# Nanobody designs against a DUF7878 domain-containing protein

Target, a DUF7878 domain-containing protein: MGSARGDQALKFACRNFGAPDLRRRGLTASSAPVAVLLVDIEADLAISDGSRTLWNEERFPVAELARALSLWLRLPDGERGNFTFDSMTYDVLGAVRITASDEGWQVGSVFAADAPIPPVTWESLLPELVDFIEEVRDRVTALGINPDFIPGF

Starting nanobody, numbered sequentially rather than by an antibody scheme: EVQLVESGGGLVQAGGSLRLSCAASGRTSLLIIMGWFRQAPGKERTFVARITTKGSYTYYADSVKGRFTISRDNAKNTVYLQMNSLKPEDTAIYYCAALSIEYISQGYAYWGQGTQVTVSS

All structures and changes in binding described here were predicted by computation, and none was measured.

1. G55H, in the binder's CDR2, made predicted affinity fall sharply from that of the starting nanobody, which served as the reference. The backbone of G55 had formed a hydrogen bond with target D131, on a helix rich in acidic residues. The histidine variant could not be placed reliably on the target, so there were no new contacts to examine. A rigid ring may have been hard to accommodate so close to that helix. The swap was dropped.

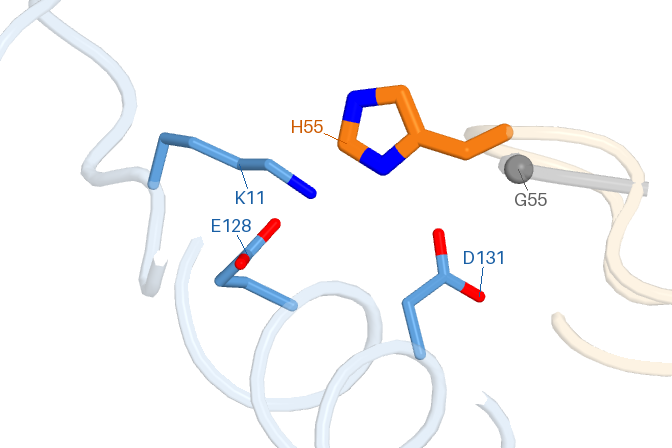
G55H near target K11, E128 and D131, with the old side chain in gray, the new one in orange and target residues in blue. Each close-up shows one of several predicted models, with close polar atoms joined by dashes; the description keeps to bonds found in a majority of the models.

2. With I33Q+L99S, in CDR1 and CDR3, there was a large fall in predicted affinity. In the reference, binder I33 lay against target V130 and F153, while binder L99 only grazed F153. No dependable binding arrangement emerged for the variant. Both swaps replaced a hydrophobic side chain with a polar one, which probably suited this nonpolar patch poorly, although their separate effects could not be told apart. Neither was kept.

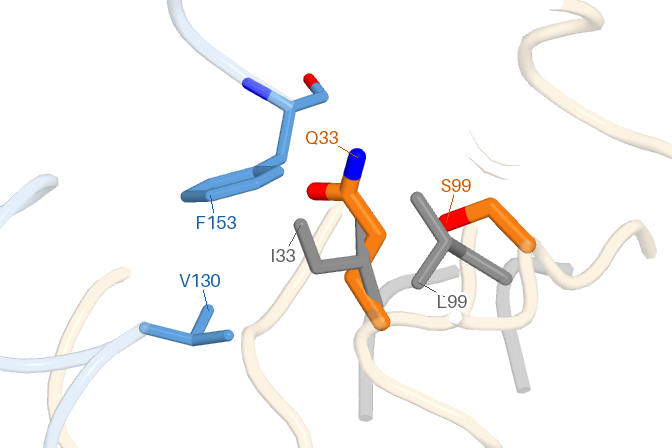
I33Q+L99S, shown with target V130 and F153.

3. T52E, in CDR2, sent predicted affinity far below the reference. The small threonine had donated or shared a hydrogen bond with target D131 and rested against target E134. The glutamate variant's position on the target was uncertain. A likely explanation is that the swap pushed a longer, negatively charged side chain between carboxylates that repelled it. T52 stayed.

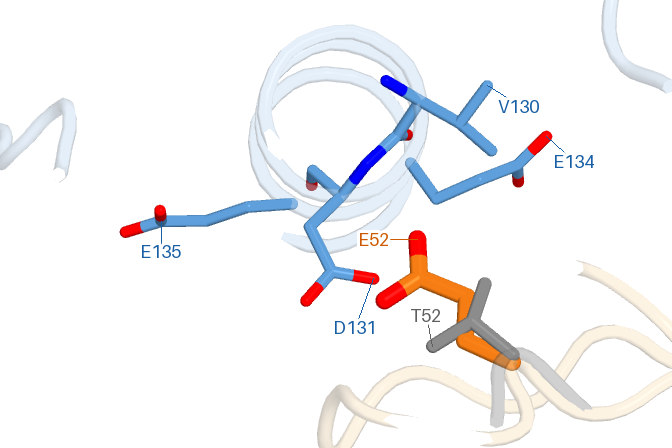
T52E laid onto the reference's pose, among target V130, D131, E134 and E135.

4. Predicted affinity fell steeply with T53W, at the next position in CDR2. Binder T53 had made no consistent contact with the target, and the variant gave no trustworthy complex, so contacts did not explain the result. The bulky indole may have distorted the loop that presented the neighbouring binder residues T52 and K54. The starting nanobody remained the reference.

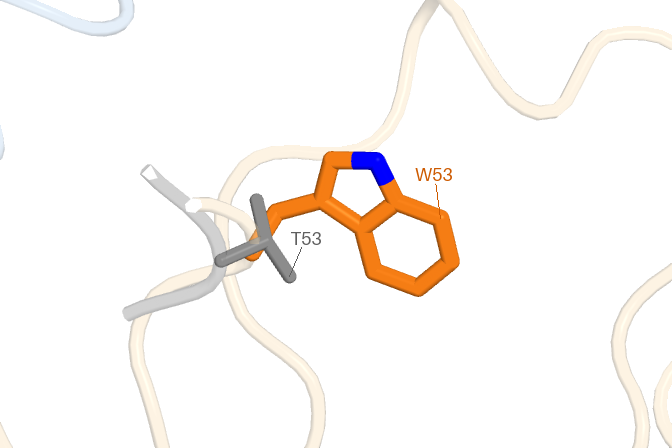
T53W, with no target residue near enough to be drawn.

5. K54R+G55K, both in CDR2, raised predicted affinity. Binder K54 had formed a salt bridge with target E128 and touched D131. Arginine, whose guanidinium group spreads its charge over a broad end, bridged to both acids and also reached target P127. Binder K55 lay against D131, without the backbone hydrogen bond that glycine had made. Elsewhere, binder Y57 traded its contact with target D131 for one with D138, and binder Y59 gained a hydrogen bond to target D148. Binder T52 lost its hydrogen bond to D131, and binder I32 lost touch with target L126. More positive charge facing the acidic helix plausibly outweighed these losses, but neither swap could be credited alone. The result also showed that position 55 did not strictly require glycine. This design became the reference.

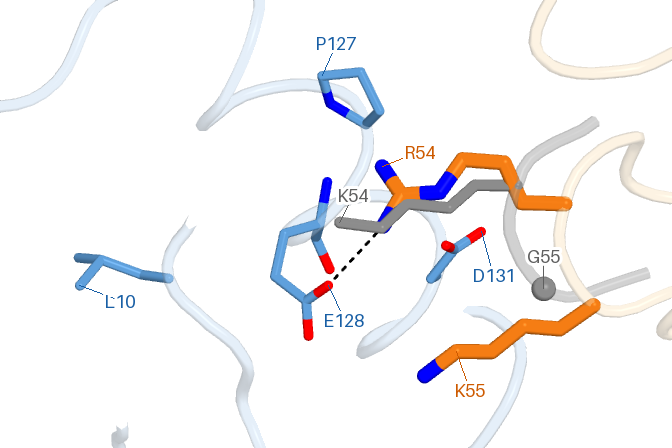
K54R+G55K beside target L10, P127, E128 and D131.

6. S100A, in CDR3, left predicted affinity essentially unchanged. Neither serine nor alanine made a lasting contact with the target, and the hydroxyl apparently did little for the interface. The swap was not carried forward.

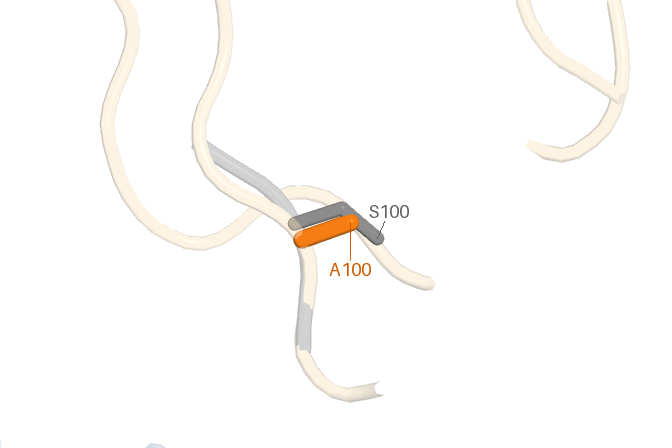
S100A, where no target residue lies close enough to appear.

7. Predicted affinity rose with I32L, in CDR1. The isoleucine had touched target P127 and V130, whereas the leucine sat against L126 and P127. Next to it, binder I33 picked up a contact with target E134. Isoleucine and leucine are equal in size and similarly hydrophobic but branch at different carbons, so the gain probably came from a shape better matched to this part of the helix. The design replaced the reference, and now carried I32L+K54R+G55K.

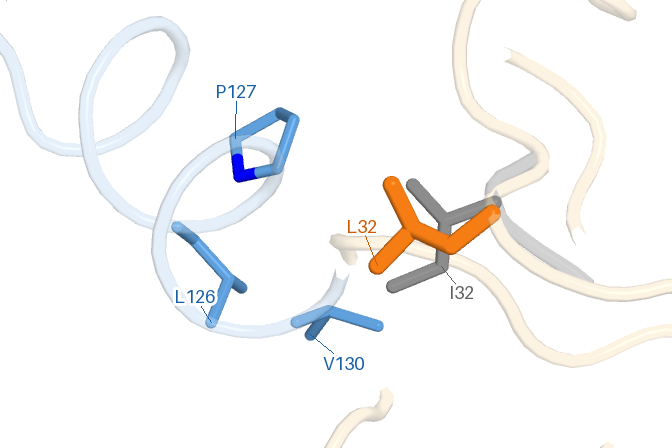
I32L next to target L126, P127 and V130.

8. L32R+Y57L, in CDR1 and CDR2, brought a steep fall in predicted affinity. Binder L32 had covered target L126 and P127, and the ring of binder Y57 had lain along target E134, E135 and D138. The modelled complex of the variant was too uncertain to read contacts from. Arginine may have put a charge against a nonpolar surface, and leucine may have lacked the reach and polar tip that suited an acidic one. Either or both could have been responsible, and both were discarded.

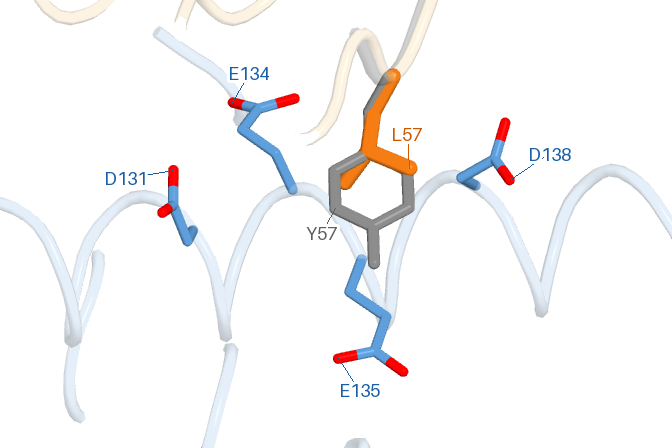
Y57L with target D131, E134, E135 and D138, the variant superimposed on the reference's pose.

9. I104F, in CDR3, produced a rise in predicted affinity. The isoleucine had contacted target L126 and F153. Phenylalanine kept those and extended to target L73 and V130, suggesting that the larger ring filled this hydrophobic patch more completely. Its binder neighbour S105 left target R74 and formed hydrogen bonds with target D77 and R80. Binder I101 also gained a contact with target E123, while binder I33 lost the one with target E134. Some of the benefit may therefore have come from the way the surrounding loop settled. With I104F added, this design became the reference.

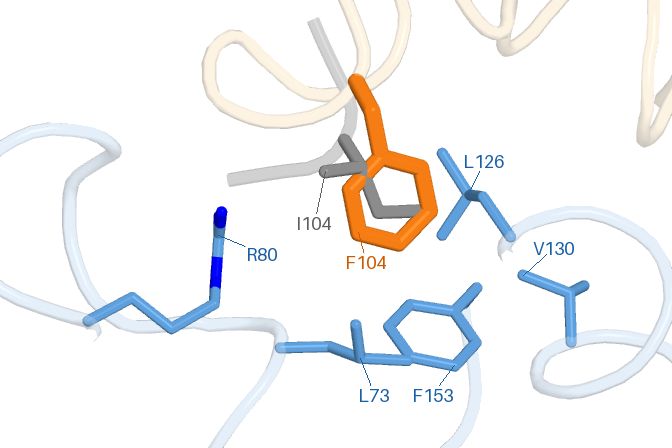
I104F among target L73, R80, L126, V130 and F153.

10. With L99F, also in CDR3, predicted affinity fell. Binder L99 was by now resting against target F153, and phenylalanine touched the same residue without finding another partner. Farther away, binder Y59 lost its contact with target P147. The extra bulk may have nudged the binder out of place without covering any more of the target. L99 was retained.

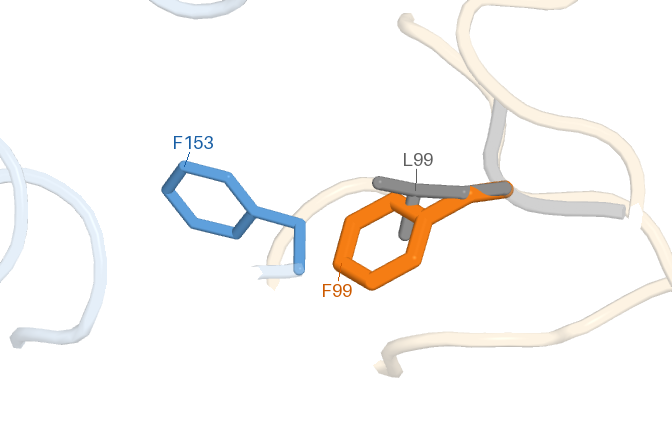
L99F alongside target F153.

11. Y57W, in CDR2, lowered predicted affinity. Tryptophan kept the tyrosine's contacts with target E134, E135 and D138 and added D131. Binder T52 regained its hydrogen bond to D131 and binder K55 formed a salt bridge with target E128, although binder R54 no longer nestled against D131. These changes, mostly gains, did not account for the outcome, and they showed that a busier interface need not be predicted to bind more tightly. The reference stood.

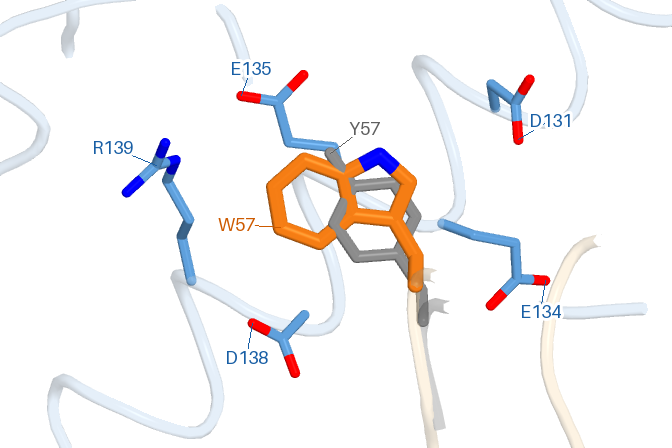
Y57W facing target D131, E134, E135, D138 and R139.

12. Y57N, at the same position, made predicted affinity fall. Asparagine formed a hydrogen bond with target D138 but gave up the tyrosine's broad contact across E134, E135 and D138. That bond probably could not make up for the surface lost with the ring. As the larger tryptophan had also fared worse, tyrosine seemed to offer a suitable balance of size and polarity, and it was kept.

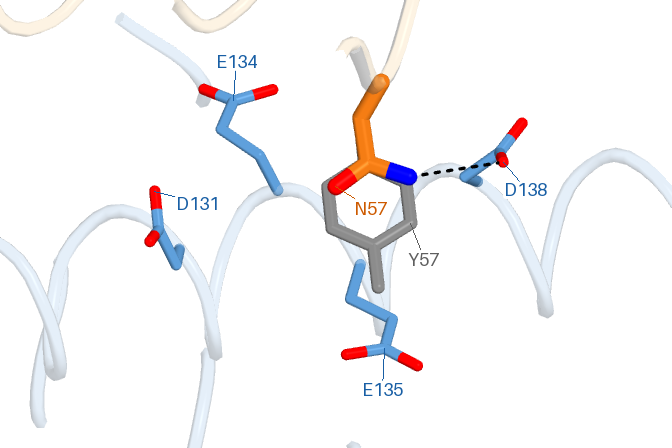
Y57N near target D131, E134, E135 and D138.

13. Predicted affinity fell after S105E, in CDR3. Serine had been hydrogen-bonded to target D77 and R80. Glutamate made a salt bridge with R80, touched target P76 and D77 and formed a hydrogen bond with the D77 backbone, but it also brought its negative charge close to that of D77. Binder I101 lost contact with target E123 as well. Repulsion may have outweighed the new salt bridge, whereas a neutral hydroxyl could partner an acid and a base alike. The swap was set aside.

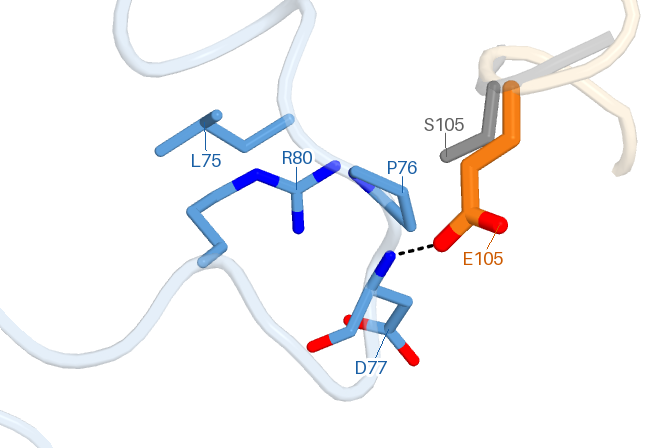
S105E beside target L75, P76, D77 and R80.

14. K55D+F104V, in CDR2 and CDR3, caused a large fall in predicted affinity. Where binder K55 had leaned on target D131, aspartate placed a like charge beside it, though it also found a salt bridge with target K11. Valine at binder position 104 still touched target L126 and F153 but no longer reached L73 or V130. Binder S105 lost its hydrogen bond to target R80. New contacts from binder L32 to target V130 and binder I33 to target E134 did not compensate, nor did a hydrogen bond from binder Y57 to target E135. Charge repulsion and a less well filled hydrophobic patch were both plausible causes, and this design could not separate them. Neither swap was adopted.

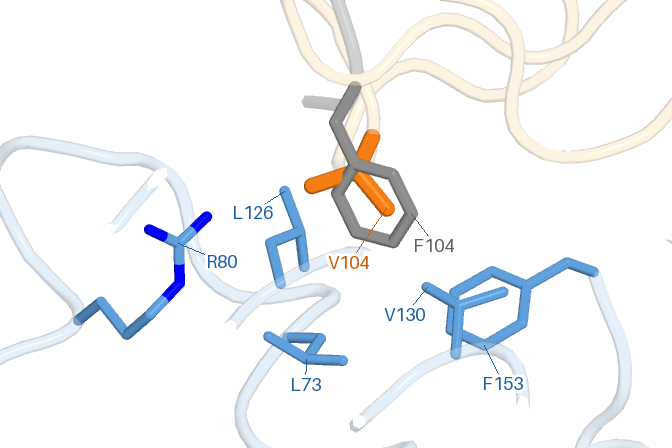
F104V, shown with target L73, R80, L126, V130 and F153.

15. I101V, in CDR3, held predicted affinity about level with the reference. Valine kept the isoleucine's contacts with target E123 and P127 and added L126, while binder I33 lost touch with target V130. The slightly shorter branched side chain appeared to serve about as well, and the reference kept I101.

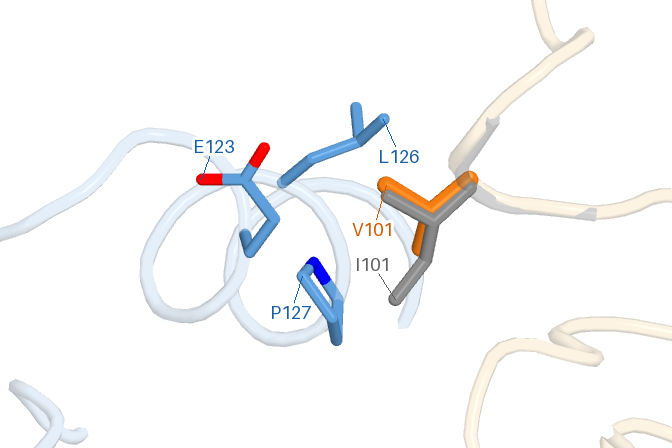
I101V next to target E123, L126 and P127.

The best design overall was design 9, which carried I32L+K54R+G55K+I104F. Its predicted affinity was far above that of the starting nanobody, and its interface was modelled with confidence.

Final sequence: EVQLVESGGGLVQAGGSLRLSCAASGRTSLLLIMGWFRQAPGKERTFVARITTRKSYTYYADSVKGRFTISRDNAKNTVYLQMNSLKPEDTAIYYCAALSIEYFSQGYAYWGQGTQVTVSS

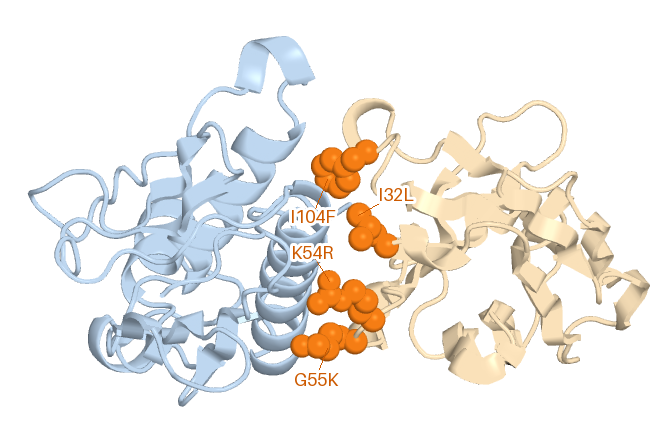
The whole final complex, with the target in pale blue, the binder in pale orange and the side chains that differ from the start as orange spheres.

The predictions favored a binder that covered the target's hydrophobic patch, made of L73, L126, P127, V130 and F153, with well-fitted nonpolar side chains. On the binder, that meant phenylalanine at 104, leucine at 32 and either isoleucine or valine at 101. Binder I33, L99 and Y108 joined F104 around target F153, with leucine preferred to phenylalanine at 99.

Along the target's acidic helix, from E128 to D138, they favored positive charge in CDR2: arginine at 54 and lysine at 55, which were introduced only as a pair. They also preferred threonine to glutamate at binder position 52, and tyrosine to either tryptophan or asparagine at 57. Binder R50 formed a salt bridge with target E134 and binder Y59 a hydrogen bond with target D148, though neither was varied. At binder position 105, a small neutral serine suited the oppositely charged target pair D77 and R80.

The predictions argued against acidic side chains next to target acids, at binder positions 52 and 105 and possibly 55, and against histidine at 55 or tryptophan at 53. Polar or charged replacements at binder positions 32, 33 and 99, and a smaller side chain at 104, also looked best avoided, although each was tried only alongside another swap.